A nanobody against a Microlunatus Hpt domain

A histidine sits on one helix of our target, a polar ring with a methionine and a valine for neighbours. What should a binder offer to such a mixed surface? The target is an Hpt domain-containing protein from Microlunatus, possibly just one domain of it, and the binder is a nanobody of 114 residues.

The target sequence: MGEHDAMMARFVHDYLELLDHRVSSIRHHLDQRNFMTAHVALLSLESTSVMVGAEELASAAGRLREAVEEGERDEVDDLMADVAGEAERTREQLGEGGTAPRADQPEP

The starting nanobody: DVQLQESGGGLVQAGGSLRLSCAASGSDADLIVAGWWRQAPGKEREFVARIFLGKFSGLADSVKGRFTISIDSAENTLALQMNRLKPEDTAVYYCFAMQDNIYWGQGTQVTVSS

Predicted structure:
């Protein structure tokens, strides 16, 4: 196995380890109306999903990110459900994840 | 541990320009995901601009064509160039960045007089 393949496998493993935490963190902050914090968490989910080739999850995260950026509060619950559903499918397709640390920096 | 320091705010007449900077310091302070939010008096906080991977930028509709976001990798500094400023751009501007955690600046005041 080449060095590139081994590095990609480790990146995917780390991604899956953090996936449940990232989705739960996004949901928690949206529920608390911490849109600034949710926005950054969505950017992280979207970008890492692109890197591992999880196209459907990246798209769902992007749609929710756009709604947050535009202030479209009415769509957030449905789009969050889309993110959660695509995250579950991505986990099943790529394997098992682990536990991730919680983000604890408060919004300004 | 990352620290964000904002600068460049102030008072400017409508039609003028300002350049906000957000310097990241601390261990491994690479700016991969970063951006700006703002809060005007009596209003909800709103998104202004973000950039990730150093090249994928997005701006709020209200500032498209007037604001530009960029990263100076050599100085590890996020910048927001604000042109053709309007009184409705008056707000406290907060930078953010993400690495292992989410980090926020303390905010810098921008005041645009008519």
């Amino acid at each position: 196995m080449g060095e590139h393949d081994a590095m990609m496998a480790r990146f995917v493993h780390d991604y899956l380890e953090l996936l449940d935490h990232r989705v739960s963190s996004i949901r928690h902050h949206l529920d608390q109306r911490n849109f600034m914090t949710a926005h950054v968490a969505l950017l992280s989910l979207e970008s890492t999903s692109v890197m591992v080739g999880a196209e459907e999850l990246a798209s769902a995260a992007g749609r929710l990110r756009e709604a947050v950026e535009e202030g479209e509060r009415d769509e957030v619950d449905d789009l969050m459900a889309d993110v959660a559903g695509e995250a579950e499918r991505t986990r099943e397709q790529l394997g098992e994840g682990g536990t991730a640390p919680r983000a604890d920096q408060p919004e300004p | 541990d990352v620290q964000l320091q904002e600068s460049g705010g102030g008072l400017v007449q409508a039609g003028g320009s300002l350049r906000l900077s957000c310097a990241a310091s601390g261990s491994d302070a690479d700016l991969i995901v970063a951006g700006w939010w703002r809060q005007a008096p009596g209003k909800e906080r709103e998104f202004v601009a973000r950039i990730f991977l150093g090249k994928f930028s997005g701006l709020a509709d209200s500032v498209k064509g007037r604001f530009t976001i960029s990263i100076d990798s050599a100085e590890n500094t996020l910048a927001l160039q604000m042109n053709r400023l309007k009184p409705e751009d008056t707000a406290v501007y907060y930078c953010f960045a993400m690495q292992d955690n989410i980090y926020w600046g303390q905010g810098t005041q921008v005041t645009v007089s008519s």

All structures here are computed, and every effect on binding is a prediction drawn from them, not a measurement. Residues are numbered sequentially along each chain, not by an antibody scheme. Every change is made in the nanobody, and each round is compared with the working design, the best so far. At the outset, the nanobody has no reliable placement on the target.

What happens with p.Arg50Ala + p.Phe52Trp in CDR2, together with p.Phe96Leu + p.Met98Phe in CDR3? Prediction: the variant ranks worse. It removes a charge and reshapes three hydrophobic side chains, but neither version docks convincingly, so no contact explains the result and no single change can be blamed.

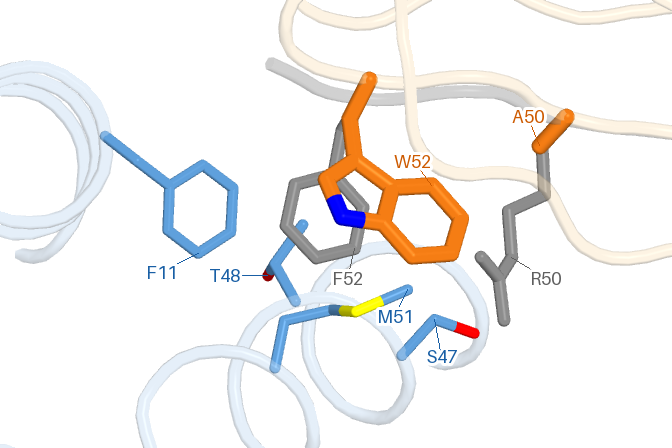
The changes p.Phe52Trp and p.Arg50Ala near target Phe11, Ser47, Thr48 and Met51, with old side chains gray, new ones orange and target residues blue. Throughout, dashed lines are the polar contacts of just the one model drawn; the text goes by what most predictions agree on, which may be fewer bonds.

How does p.Phe96Tyr fare alone? Prediction: it is expected to impair binding. Tyrosine keeps the CDR3 ring and adds a hydroxyl, which is costly to bury without a partner. With the placement still uncertain, that is only a possible reason.

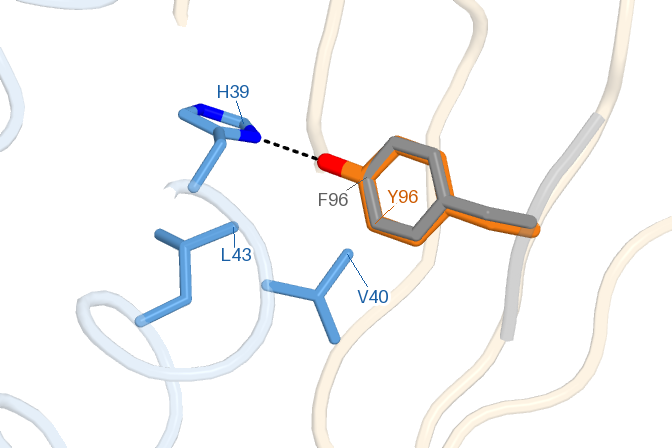
The change p.Phe96Tyr with target His39, Val40 and Leu43.

And p.Phe96Ile, a branched hydrocarbon in place of the ring? Prediction: this also ranks worse. The position stays hydrophobic but loses its flat face, and again there are no trustworthy contacts to compare.

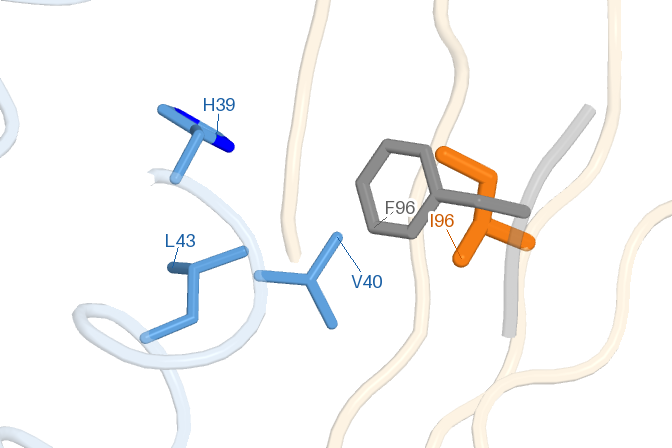
The change p.Phe96Ile with target His39, Val40 and Leu43.

What does p.Val33Leu do in CDR1? Prediction: binding is modelled to suffer. Leucine is one carbon larger and branches farther from the backbone. Neither version settles on the target, so the cause stays open.

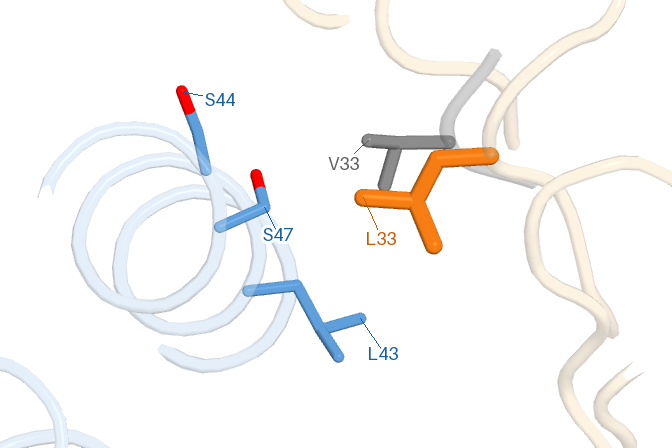
The change p.Val33Leu beside target Leu43, Ser44 and Ser47.

Suppose we remove a CDR2 side chain with p.Arg50Gly? Prediction: a worse rank. A positive charge goes and the backbone gains freedom, with no dependable pose to interpret. The starting sequence remains the working design.

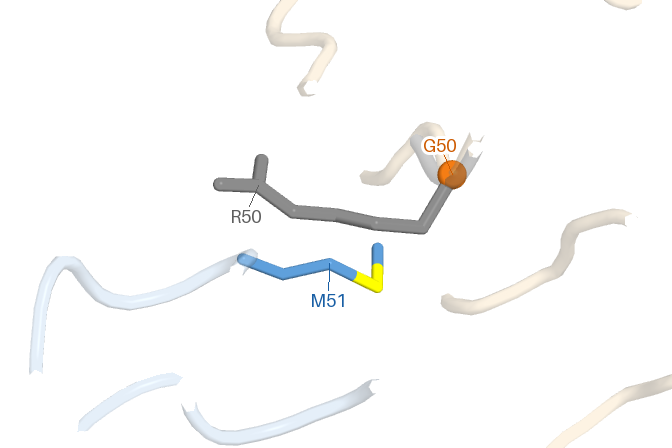
The change p.Arg50Gly near target Met51.

What about p.Ile102Ala in CDR3? Prediction: it ranks better and becomes the working design. Where the isoleucine version had no credible pose, Ala102 now rests against target Val40. We can infer that a methyl group lets the loop approach this helix closely, whereas a larger side chain may get in the way.

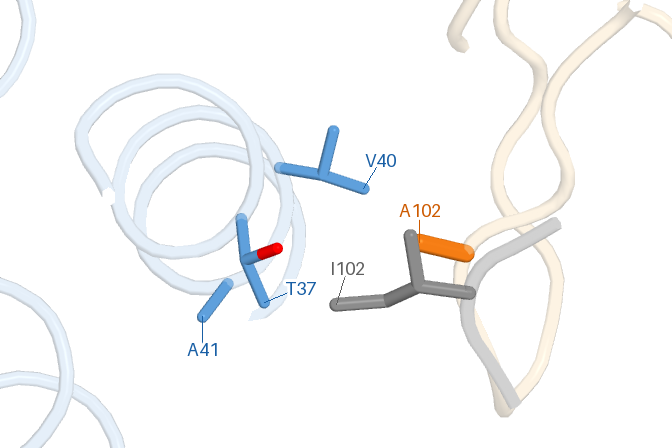
The change p.Ile102Ala beside target Thr37, Val40 and Ala41.

Where does p.Lys55Gly + p.Met98Val take us? Prediction: the pair is expected to improve binding, and both changes carry forward. Position 55 in CDR2 has no lasting contact in either form. In CDR3, Val98 meets target Val40 and Ser44 just as Met98 did, while the nanobody's Phe52 loses touch with target Glu46 and Ser47. A compact valine may fit more neatly than a flexible methionine, but this round cannot divide the credit.

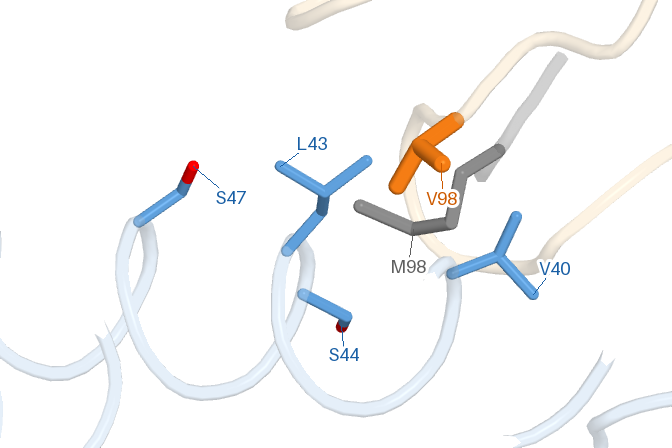
The change p.Met98Val with target Val40, Leu43, Ser44 and Ser47.

What does p.Phe96Tyr do in this new background? Prediction: it ranks far worse. The working design's Phe96 lies against target His39, Val40 and Leu43, and with tyrosine the complex loses its reliable pose. This largely nonpolar spot probably has neither room nor a partner for the hydroxyl.

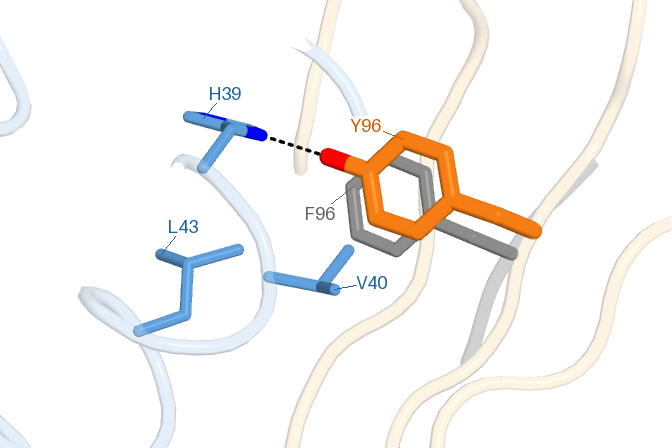
The change p.Phe96Tyr beside target His39, Val40 and Leu43.

How about p.Val33Leu + p.Gly58Asp? Prediction: a large expected loss of binding. Val33 had been touching target Leu43, Gly58 in CDR2 had no regular partner, and the variant no longer docks convincingly. Leucine may crowd the helix, which would fit its earlier result alone, though the new aspartate could also contribute.

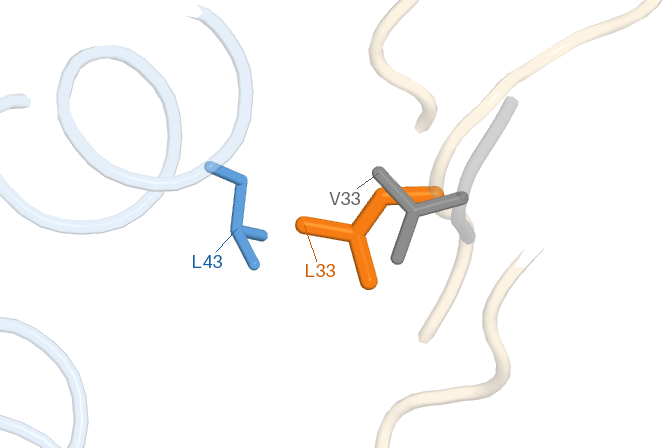
The change p.Val33Leu near target Leu43, with the variant laid onto the earlier design's pose.

Does p.Leu53Arg in CDR2 make a difference? Prediction: it ranks better, and Arg53 joins the working design. Neither leucine nor arginine stays in contact with the target, so the contacts do not explain the gain. The target carries a net negative charge and might favor a more positive partner, but that is conjecture.

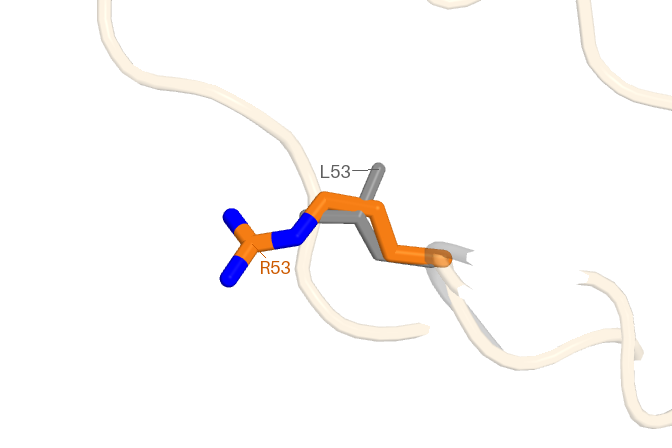
The change p.Leu53Arg, with no target residue close enough to draw.

What comes of p.Leu31Phe + p.Ile32Phe in CDR1, combined with p.Arg50Lys + p.Phe52Tyr in CDR2? Prediction: binding is modelled to improve, and all four are kept. Position 31 remains without a steady partner. Ile32 only grazed target Ser47, whereas Phe32 leans on both Leu43 and Ser47. Lys50 gives up the arginine's contact with target His39 but preserves the salt bridge to Glu69, still close to the like charge of target Arg65. Tyr52 merely brushes target Leu43 and Arg65, where Phe52 had pressed against Leu43. Elsewhere, framework Tyr94 comes to rest on target Met36. Broader coverage of the helix by the ring at 32 is a plausible benefit, but no change is tested on its own.

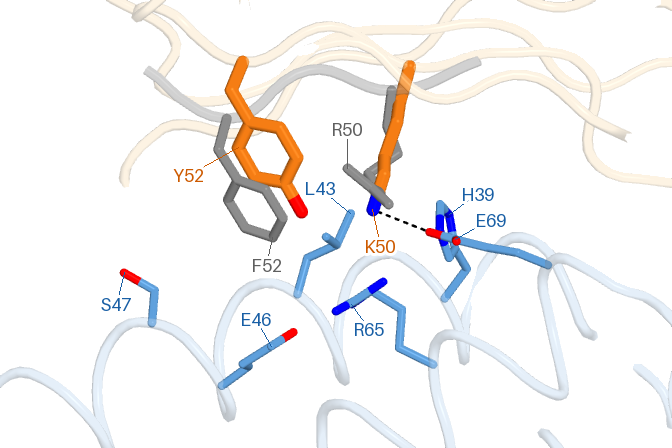
The changes p.Arg50Lys and p.Phe52Tyr with target His39, Leu43, Glu46, Ser47, Arg65 and Glu69.

What if we try p.Phe32Val + p.Phe96Ser? Prediction: the variant ranks far worse. Phe32 had covered target Leu43 and Ser47, and Phe96 had covered His39 and Val40. With both rings gone, no dependable pose remains. Lost hydrophobic surface is the likely cause, although we cannot tell each position's share.

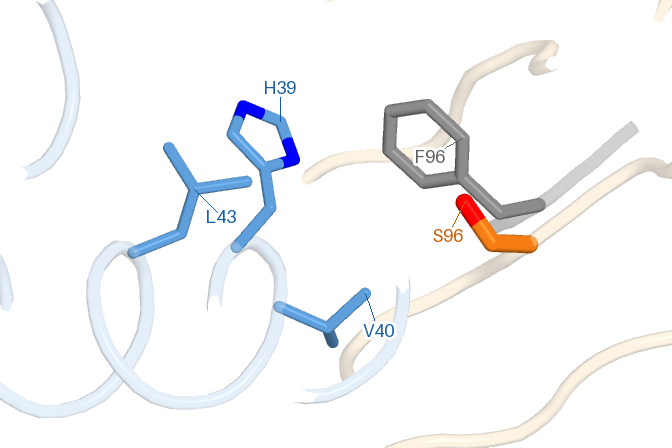
The change p.Phe96Ser beside target His39, Val40 and Leu43.

And p.Ala29Ser in CDR1? Prediction: the rank is essentially unchanged. Neither side chain holds a contact with the target, so the added hydroxyl seems to matter little. The working design keeps alanine.

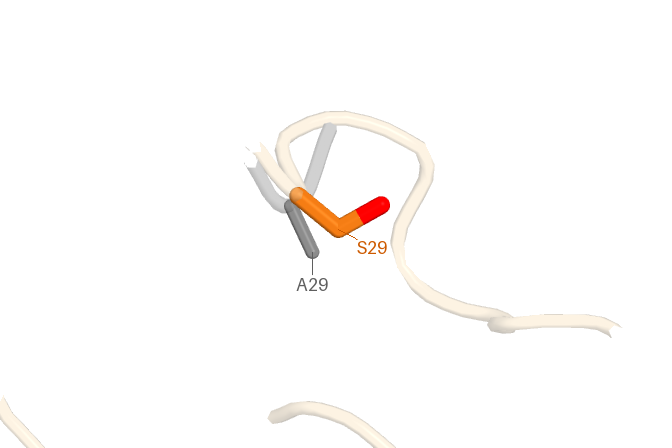
The change p.Ala29Ser, with no target residue near enough to show.

How does p.Phe96Ile behave in the present working design? Prediction: it is expected to impair binding severely. Phe96 lay on target His39 and Val40, but Ile96 touches Met36 and Val40. The pose shifts, and the nanobody's Phe32 comes off target Leu43. Hydrophobicity alone appears insufficient: the flat ring against the histidine may help hold the whole nanobody in position.

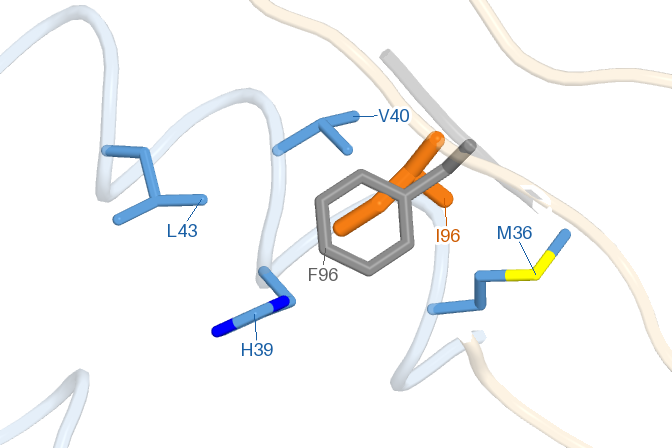
The change p.Phe96Ile with target Met36, His39, Val40 and Leu43.

What happens on restoring methionine with p.Val98Met? Prediction: a far worse rank. Val98 sat on target Val40, while Met98 reaches to Leu43 and Ser44, and the nanobody's Phe32 loses Leu43. The longer chain may intrude on space the ring uses. This single change supports valine at 98, at least in this background.

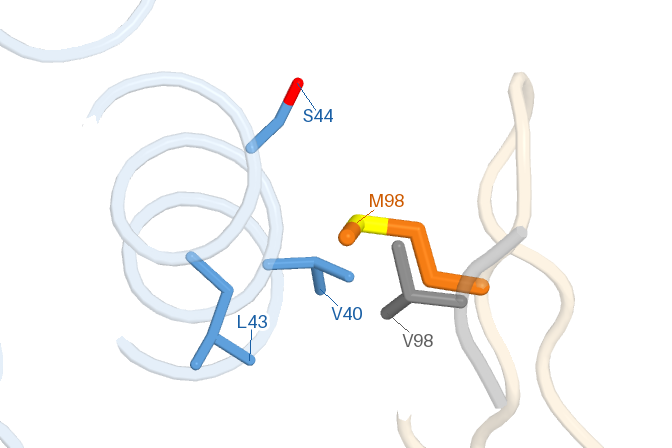
The change p.Val98Met beside target Val40, Leu43 and Ser44.

What should we expect from p.Lys50Phe + p.Phe96Leu + p.Val98Ser + p.Ala102Trp? Prediction: modelled binding is greatly impaired, and the nanobody adopts a different pose. Phe50 cannot make the salt bridge to target Glu69 and finds no steady contact. Leu96 keeps Val40 but not His39, and Ser98 lets go of Val40. Trp102 spreads over target Thr37, Val40, Ala41 and Ser44, yet a wider footprint for one residue does not rescue the design. Any of these changes could be responsible.

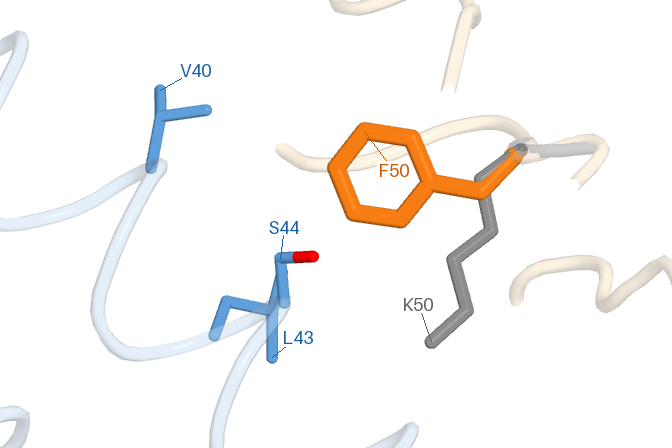
The change p.Lys50Phe, with the old binder laid onto the new pose and target Val40, Leu43 and Ser44 drawn.

What does a positive charge do, with p.Phe96Lys? Prediction: it ranks far worse. The ring's contacts with target His39 and Val40 vanish. In a different pose, Lys96 lies against target Glu70, forming a salt bridge and a hydrogen bond to its backbone. The charge is presumably unwelcome on the nonpolar patch, and its new partner does not make up for the packing lost.

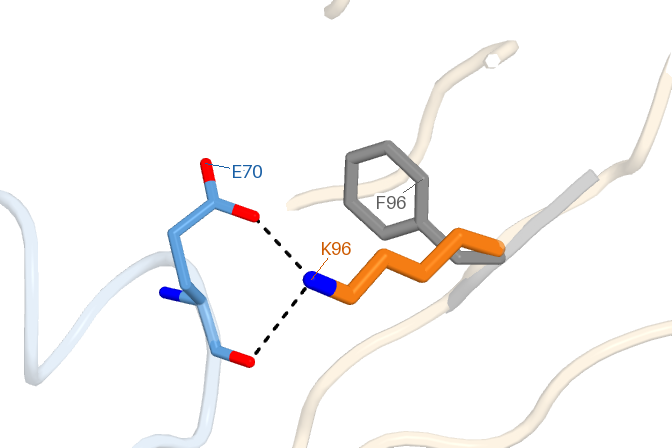
The change p.Phe96Lys with target Glu70, the old binder laid onto the new pose.

And what of p.Gln99Gly in CDR3? Prediction: it is expected to improve binding, and it carries forward. Neither residue has a persistent target contact, so the interface offers no direct explanation. Glycine allows backbone angles that other residues resist and may ease the turn between Val98 and Ala102.

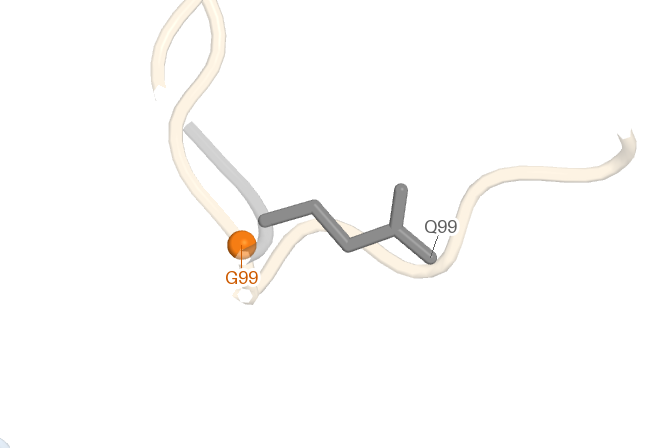
The change p.Gln99Gly, with no target residue close enough to draw.

This last working design is the best overall. It ranks far better than the start, and its interface is predicted with confidence.

The final nanobody: DVQLQESGGGLVQAGGSLRLSCAASGSDADFFVAGWWRQAPGKEREFVAKIYRGGFSGLADSVKGRFTISIDSAENTLALQMNRLKPEDTAVYYCFAVGDNAYWGQGTQVTVSS

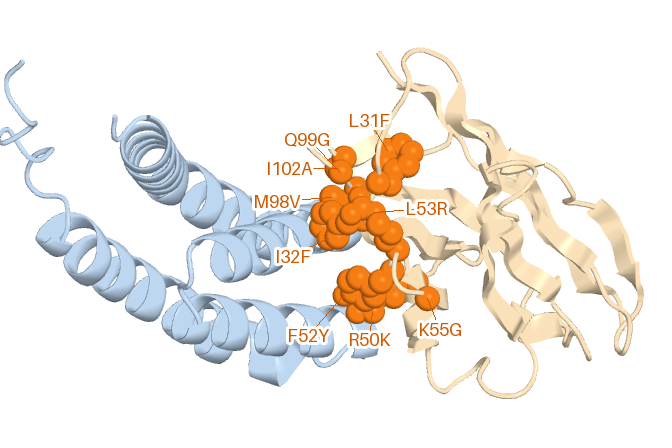
The whole final complex, with the target pale blue, the binder pale orange and side chains that differ from the start as orange spheres.

So what does this target want from a binder? The predictions favor close nonpolar packing along the helix bearing Met36, His39, Val40 and Leu43. The nanobody's Phe96 is central, lying on His39, Val40 and Leu43, and every replacement tried there ranks worse. Around it the models favor small side chains: Val98 and Ala102 against target Val40, and Val33 against Leu43. Phe32 extends the cover over target Leu43 and Ser47, though its benefit is never isolated.

The framework supplies much of the remaining modelled interface, untested by any change. Trp37 lies on target Phe35, Met36, His39 and Val68 and hydrogen bonds to His39. Arg45, Tyr94 and Trp104 gather on target Met36, with Trp104 also reaching Val40, and Phe47 meets target His39 and Glu69. Complementary charges sit at the edges, where the nanobody's Lys50 pairs with target Glu69 and its Glu44 with target Arg33 and Arg73. Arg53 and Gly99 are favored too, without steady contacts of their own.

The predictions argue against adding a hydroxyl or a charge at 96, trading its ring for an aliphatic chain, enlarging the side chains at 33, 98 or 102, or removing the positive charge at 50. They favor a well-fitted phenylalanine with compact neighbours, and charges matched around the rim.